# Reshaping a minibinder against a bacterial 2Fe-2S ferredoxin

The surface that this minibinder covers consists of a short helix carrying two methionines, the loops around it, and a C-terminal tail with two phenylalanines. Acidic side chains border this nonpolar patch. It belongs to a 2Fe-2S ferredoxin-type domain-containing protein from Pseudomonadota.

Target sequence: MPRIKFVEHDGTVHEVDVDSGSSLMKAAIDNLVPGIDADCGGECSCATCHVVLTDDWFKRLGSPVDREEEMLDMNPERRDTSRLSCQIRISEELEGIEVLLPEFQF

Starting binder, 63 residues: NREEELERYLKLFVKLLNFLRRNGMEGRKRRVIEIMAAFMRKRGFDVTFEDLLEFYRIVEALQ

Folding the sequences together gives this model.
């Protein structure tokens, strides 16, 4: 089970161990990590699961494409390493990933 | 530069609200206006919920 580190905007850390196969968003919701809303249930039809990755992790996971890119383009808090957490599947590759939560979800 | 930042936020705001309207998500409209106002105030702009609501009503009438 990869260990995932969610970091709230204020610096509060939530470390969770999660089975492979779920989305990063679902892991946060299931473990009561604040700062991610899942208004659309992970269908990528809203952008309330916005997260910011470190440079190294963003490079390893790749850039958003297609609908994810379109949703992120409407987000005024978008950073160079932004992703939608509903689009990131948990695998052993994610062991130790650090996931930063923005102050606002649009 | 500050003026350019304001214009960018307002363009994104309109784009986001138009997206909600097109996709039948008008139930989120009020929430998104609240969040945008708080975000813009955090960035130093003197804007309110009412300012953004009125701005969008004007833009919507012109589209």
């Amino acid at each position: 089970m990869p260990r995932i580190k969610f970091v709230e905007h204020d610096g509060t850390v939530h470390e969770v161990d999660v089975d492979s196969g779920s989305s990063l968003m679902k892991a946060a919701i299931d473990n009561l990590v604040p700062g991610i809303d899942a208004d659309c249930g992970g269908e990528c039809s809203c952008a309330t699961c916005h997260v910011v990755l470190t440079d190294d992790w963003f490079k390893r996971l790749g850039s958003p494409v297609d609908r994810e890119e379109e949703m992120l383009d409407m987000n005024p808090e978008r950073r160079d390493t932004s992703r939608l957490s509903c689009q990131i599947r948990i695998s052993e590759e994610l062991e130790g990933i650090e996931v930063l939560l923005p102050e606002f979800q649009f | 530069n500050r003026e350019e930042e304001l214009e960018r936020y307002l363009k994104l705001f309109v784009k986001l609200l138009n997206f909600l309207r097109r996709n039948g998500m008008e139930g989120r409209k009020r929430r998104v206006i609240e969040i945008m106002a708080a975000f813009m105030r955090k960035r130093g702009f003197d804007v309110t919920f009412e300012d953004l609501l009125e701005f969008y009503r004007i833009v919507e009438a012109l589209q």

Every structure and effect described here was predicted by computation, and none was measured.

At the start, the binder's first helix lay across target Met71, Met74 and Pro76, while its second covered the tail, target Phe104 to Phe106. Each variant was made from the baseline, the best design up to that point, and compared with it.

## Leu16→Lys

Binder Leu16, in the first helix, rested against target Met74 and Phe106. The predicted effect of lysine was positive, and the variant became the baseline.

Lys16 kept the Met74 contact and hydrogen-bonded to the backbone of target Cys46 and Phe106, while binder Met25 gained contacts with target Ser45 and Cys46. Lysine probably suited this spot because its carbon chain can pack while its charged tip reaches backbone oxygens.

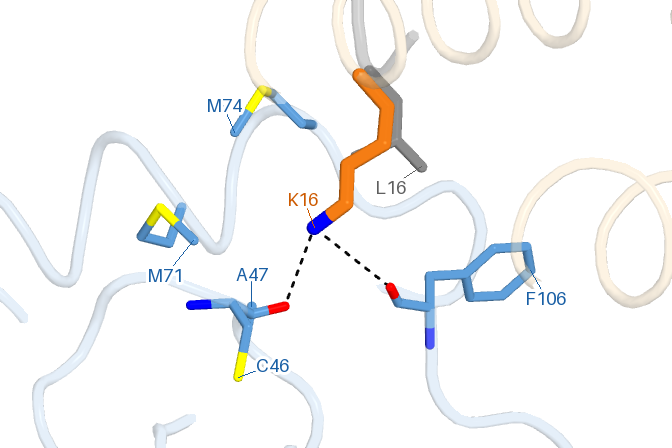
Leu16→Lys near target Cys46, Met74 and Phe106, with the old side chain gray, the new one orange and target residues blue. In every panel, a dashed line is a polar contact in that particular model; a bond that most other predictions lack is treated as absent in the text.

## Phe19→Val

One turn along, binder Phe19 lay on target Met74. Valine had a negative predicted effect and was not kept.

Val19 touched target Met71 and Met74, and target Ser45 exchanged its contact with binder Met25 for one with binder Asn23. These contacts do not explain the loss, though a small side chain may cover the methionines less fully than a ring.

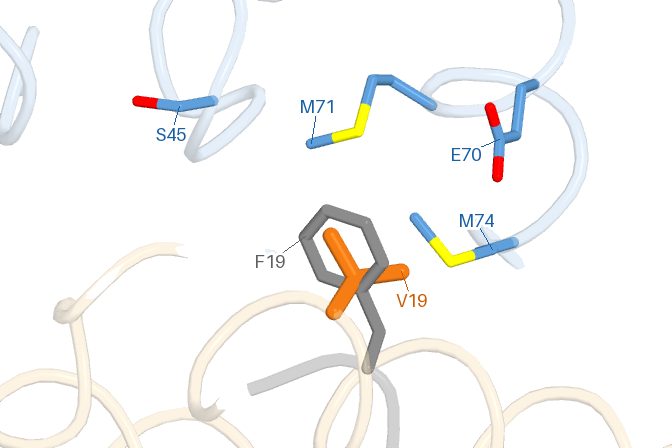
Phe19→Val beside target Ser45, Glu70, Met71 and Met74.

## Arg28→His + Phe39→Val

In the binder's second helix, Arg28 formed a salt bridge with target Asp39 and a hydrogen bond to the backbone of target Phe106. Binder Phe39 sat among target Pro76, Glu77, Phe104 and Phe106. The predicted effect was strongly negative, so the baseline stood.

His28 merely leaned on Asp39, and Val39 no longer reached Pro76 or Phe106. Lost nonpolar packing was a plausible cause, but the two changes could not be separated.

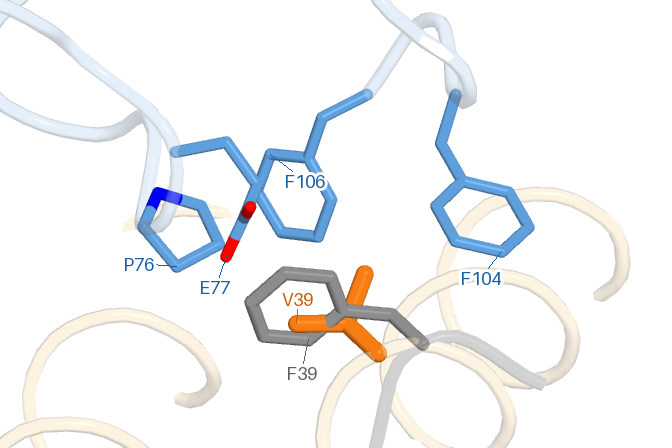
Phe39→Val among target Pro76, Glu77, Phe104 and Phe106.

## Phe39→Leu

Binder Phe39, wedged between the target's Pro76 loop and its tail, was next changed alone. The predicted effect was neutral, and phenylalanine stayed.

Leu39 held target Pro76, Glu77 and Phe104 but missed Phe106, which binder Lys16 now packed against. An aromatic ring was apparently dispensable if the replacement was nonpolar and reached far enough.

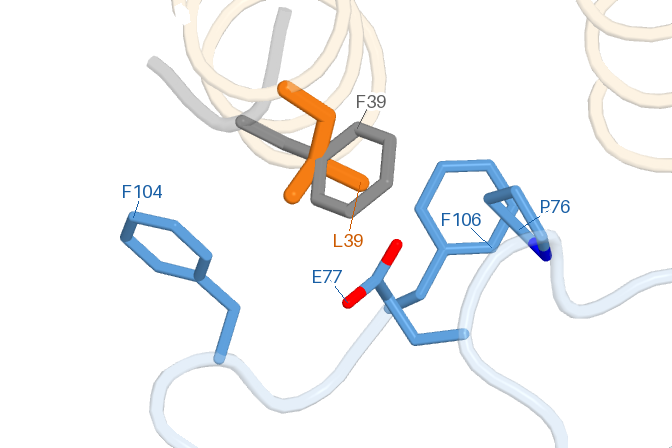
Phe39→Leu with target Pro76, Glu77, Phe104 and Phe106.

## Tyr9→Phe + Arg31→Asn

Binder Tyr9, in the first helix, touched target Pro76, and binder Arg31, in the second, paired with target Asp37. Together the changes were predicted to make no real difference, and neither was kept.

Phe9 still met Pro76, whereas Asn31 had no steady partner. Neither the tyrosine hydroxyl nor that salt bridge seemed essential in this baseline.

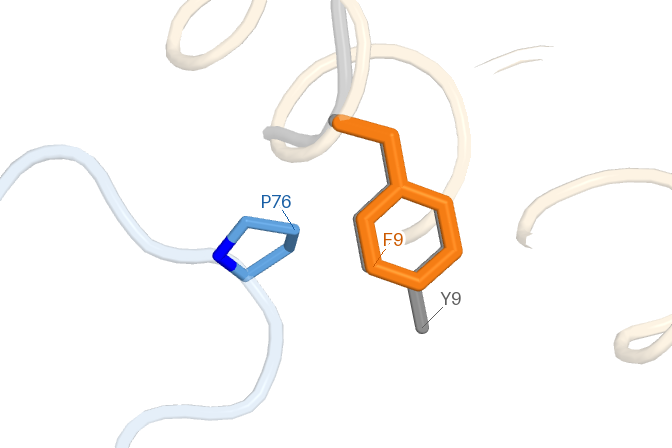
Tyr9→Phe against target Pro76.

## Leu12→Ala

Binder Leu12 spanned target Met74 and Pro76 from the first helix. With alanine the predicted effect was negative, leaving the baseline unchanged.

Ala12 touched the same residues, but a lone methyl group presumably buried less of their surface.

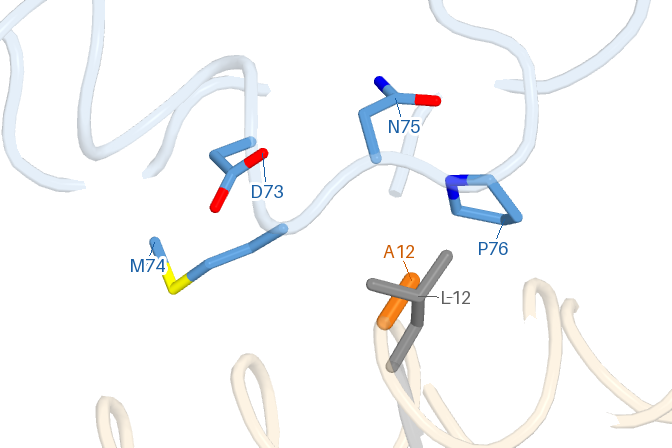
Leu12→Ala beside target Asp73, Met74, Asn75 and Pro76.

## Phe39→Gln

This variant put an amide where binder Phe39 contacted target Pro76, Glu77 and both tail phenylalanines. A large negative effect was predicted, and the change was dropped.

Gln39 retained only target Phe104, although binder Arg28 gained contacts with target Asp37 and Thr48. Since leucine had been tolerated, polarity was the likely problem: an amide is costly to bury without hydrogen-bond partners.

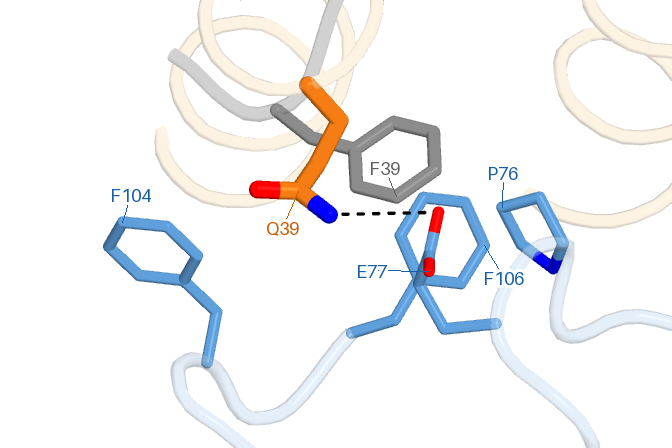
Phe39→Gln near target Pro76, Glu77, Phe104 and Phe106.

## Arg28→Glu

Here the charge was reversed at binder Arg28, which bonded to target Asp39 and the backbone of target Phe106. The predicted effect was positive, and Glu28 joined Lys16 in the baseline.

Glu28 made no steady target contact, but binder Arg31 now hydrogen-bonded to the backbone of target Gln105 and Phe106. Removing one arginine may have let its neighbor take a better position at the tail, so the benefit was probably indirect.

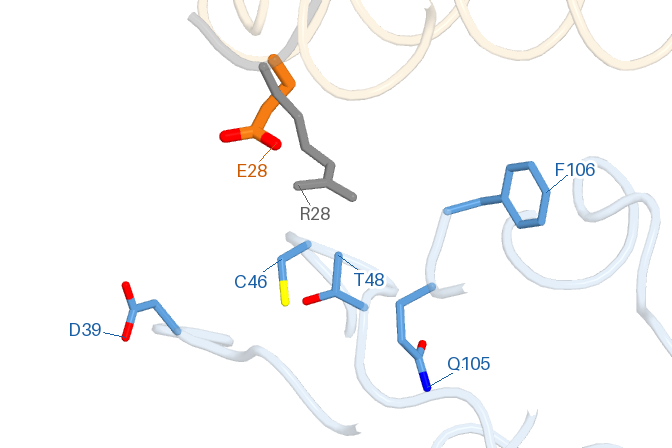
Arg28→Glu near target Asp39, Cys46, Thr48, Gln105 and Phe106.

## Arg31→Leu + Phe39→Ile

Binder Arg31 now held the tail's backbone, and binder Phe39 still lay between target Pro76, Glu77, Phe104 and Phe106. Replacing both had a strongly negative predicted effect, and the pair was discarded.

The binder shifted on the target. Leu31 found no steady partner, Ile39 moved to target Thr48, and binder Ile35 lost target Phe104. Disturbing two anchors at once may have unseated the second helix.

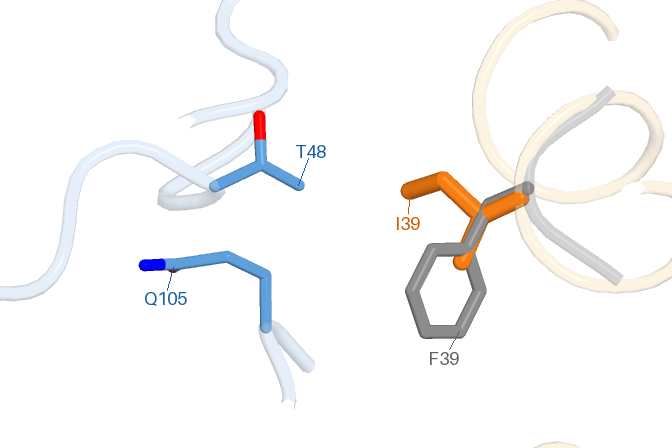
Phe39→Ile near target Thr48 and Gln105, with the old binder laid onto the new pose.

## Leu12→Met + Arg31→Lys

Two conservative changes replaced binder Leu12, on target Met74 and Pro76, and binder Arg31, on the backbone of target Gln105 and Phe106. The prediction was sharply negative, and both original residues stayed.

Met12 kept only Pro76, while Lys31 turned to a salt bridge with target Asp39. Either loss could have been responsible, and keeping the positive charge had not preserved the bonds to the tail.

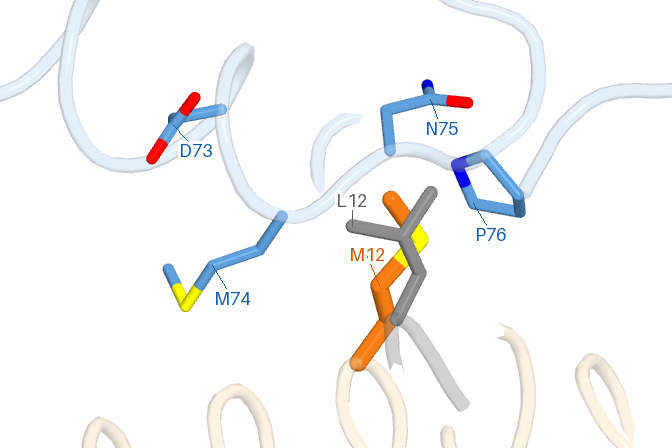
Leu12→Met beside target Asp73, Met74, Asn75 and Pro76.

## Leu12→Ala, with Glu28 present

Binder Leu12, still on target Met74 and Pro76, was shortened in the newer baseline. Once again the predicted effect was negative, and leucine remained.

Ala12 kept both partners, and binder Lys42 and Arg43 gained contacts with target Glu103, but binder Arg31 lost its hydrogen bonds to the tail. Bulk at position 12 may help to seat the whole binder.

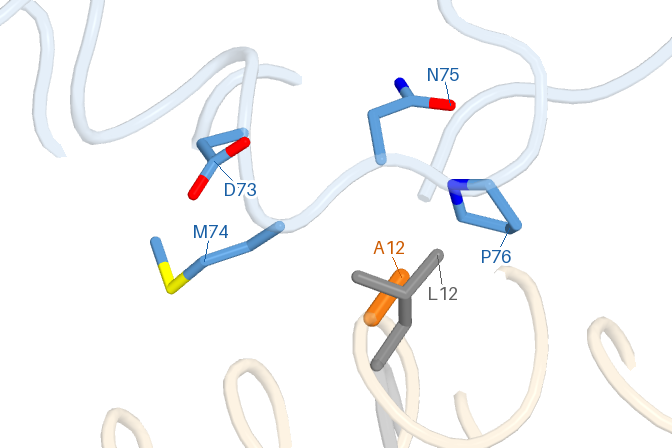
Leu12→Ala in the Glu28 baseline, near target Asp73, Met74, Asn75 and Pro76.

## Lys16→Leu + Arg31→Tyr

Binder Lys16 lay on target Met74 and, like binder Arg31, hydrogen-bonded to the tail's backbone. The predicted effect of exchanging both was large and negative, so the baseline held.

No reliable binding arrangement emerged, and new contacts could not be assigned. Losing both positive groups at the target's C-terminus may have been the cause.

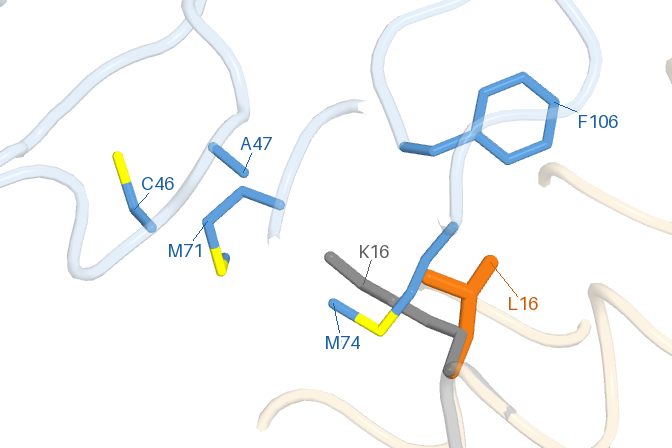
Lys16→Leu near target Cys46, Met74 and Phe106, with the variant laid onto the earlier design's pose.

## Arg31→His

This variant changed only binder Arg31, the partner of the target's Gln105 and Phe106 backbone. Its predicted effect was negative, and it was set aside.

His31 made no lasting contact, probably because histidine is shorter and mostly uncharged. This single change supported a role for the arginine itself once Glu28 was present.

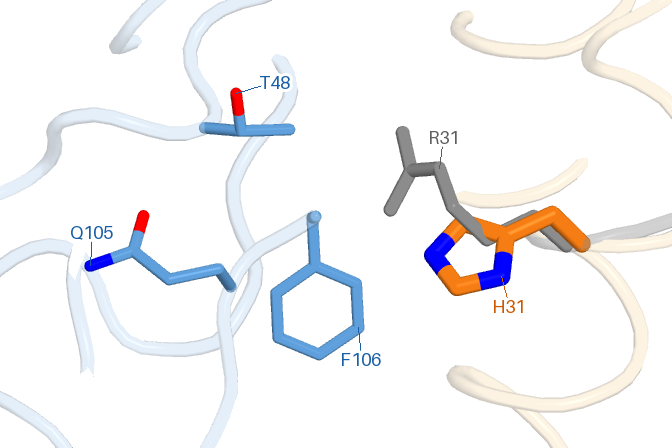
Arg31→His near target Thr48, Gln105 and Phe106.

## Tyr9→Val + Arg31→Val

Valines replaced binder Tyr9, on target Pro76, and binder Arg31, at the tail. The pair was rejected after a strongly negative predicted effect.

Neither valine touched the target steadily. Both were likely too short, though their shares of the loss were unknown.

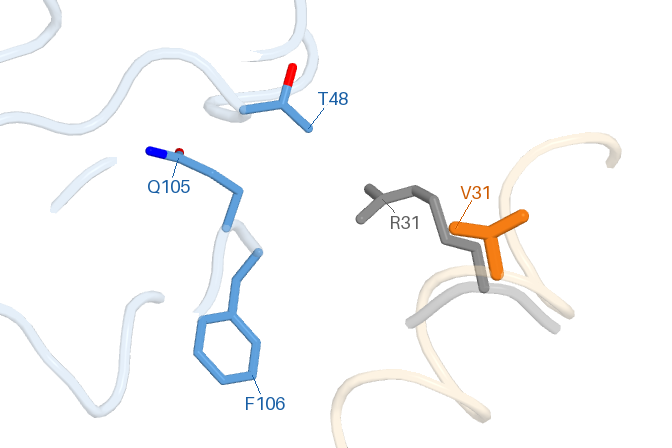
Arg31→Val near target Thr48, Gln105 and Phe106.

## Arg8→Tyr + Ile35→Asn

Binder Arg8 only grazed target Asn75 and Pro76, while binder Ile35, in the second helix, packed against target Phe104 and Phe106. The predicted effect came out negative, and neither change was retained.

Tyr8 had no steady contact. Asn35 kept both phenylalanines and hydrogen-bonded to the backbone of target Gln105, but binder Arg31 lost its bond to Phe106. The amide may have competed for the tail, although Tyr8 could also have contributed.

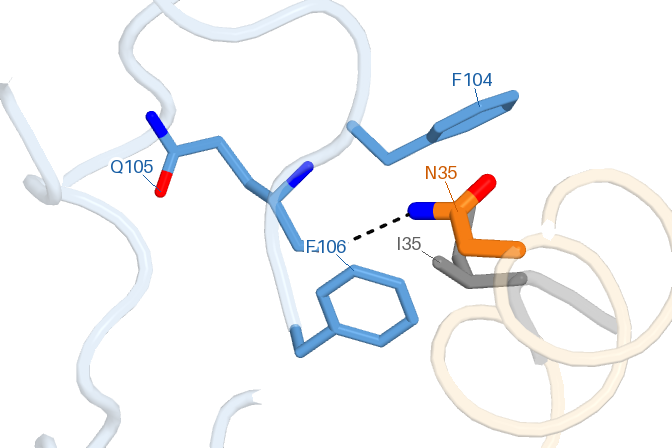
Ile35→Asn beside target Phe104, Gln105 and Phe106.

## Leu12→Ile

An isomer took the place of binder Leu12 over target Met74 and Pro76. The predicted effect was essentially neutral, so leucine stayed.

Ile12 kept both contacts and added target Asn75. Nonpolar bulk seemed to matter more here than the position of the branch.

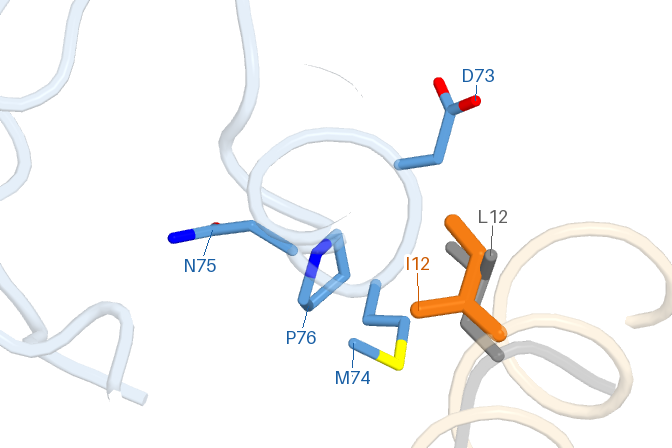
Leu12→Ile with target Asp73, Met74, Asn75 and Pro76.

## Ile35→Lys

A charge was introduced where binder Ile35 met target Phe104 and Phe106. The predicted effect was heavily negative, and the baseline was unchanged.

Lys35 left the rings for salt bridges with target Asp37 and Asp39, and binder Arg31 lost its bonds to the tail. Exposed ion pairs apparently could not repay those losses.

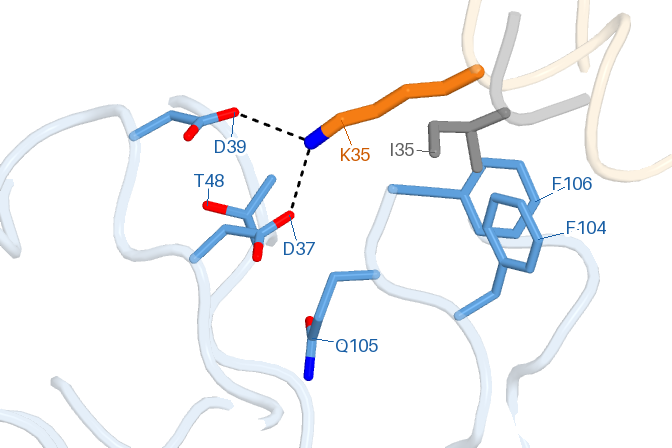
Ile35→Lys near target Asp37, Asp39, Phe104 and Phe106.

## Ile35→Thr + Met36→Trp

Binder Ile35 rested on target Phe104 and Phe106, and its neighbor Met36 on target Pro76 and Phe106. Changing them together had a positive predicted effect, and both were carried forward.

Thr35 and Trp36 kept the same partners, while binder Ala38 lost target Phe104. The broad indole may have filled the space better, with compact threonine leaving it room, but neither change was tested alone.

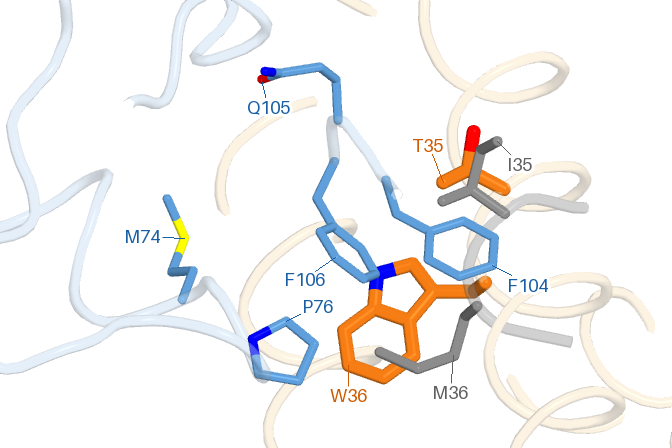
Ile35→Thr + Met36→Trp with target Met74, Pro76, Phe104, Gln105 and Phe106.

## The final design

The best design carried Leu16→Lys + Arg28→Glu + Ile35→Thr + Met36→Trp. Its interface was modelled with confidence, and the predicted effect relative to the start was strongly positive.

Final sequence: NREEELERYLKLFVKKLNFLRRNGMEGEKRRVIETWAAFMRKRGFDVTFEDLLEFYRIVEALQ

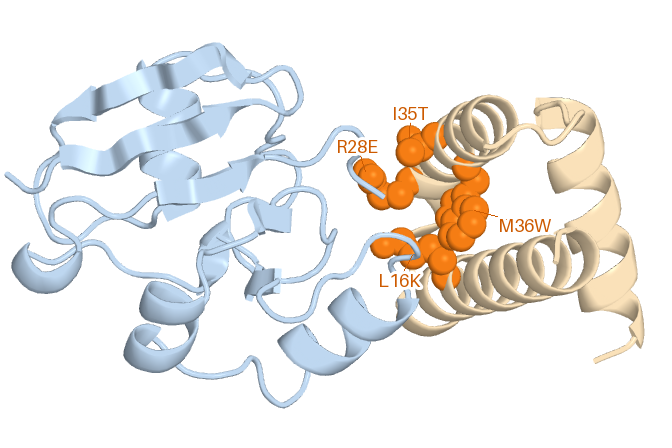
The final complex, with the target pale blue, the binder pale orange and the side chains that differ from the start as orange spheres.

## What this target wants from a binder

The predictions favored generous nonpolar cover of target Met74, Pro76, Phe104 and Phe106. On the binder, that meant leucine or isoleucine at 12, phenylalanine at 19, phenylalanine or leucine at 39, and threonine at 35 paired with tryptophan at 36. An aromatic ring at 9 maintained contact with Pro76.

They also favored lysine at binder position 16, reaching the backbone of the target's last residue. Glutamate was preferred to arginine at 28, despite ending up near the like charge of target Asp39. Alongside it, arginine was the best residue tried at 31, although its bonds to the tail were not among the final model's contacts.

The predictions argued against shrinking binder positions 12 or 19, placing glutamine at 39, or putting lysine at 35. Variants that traded contact with the tail for salt bridges to the target's nearby aspartates fared poorly.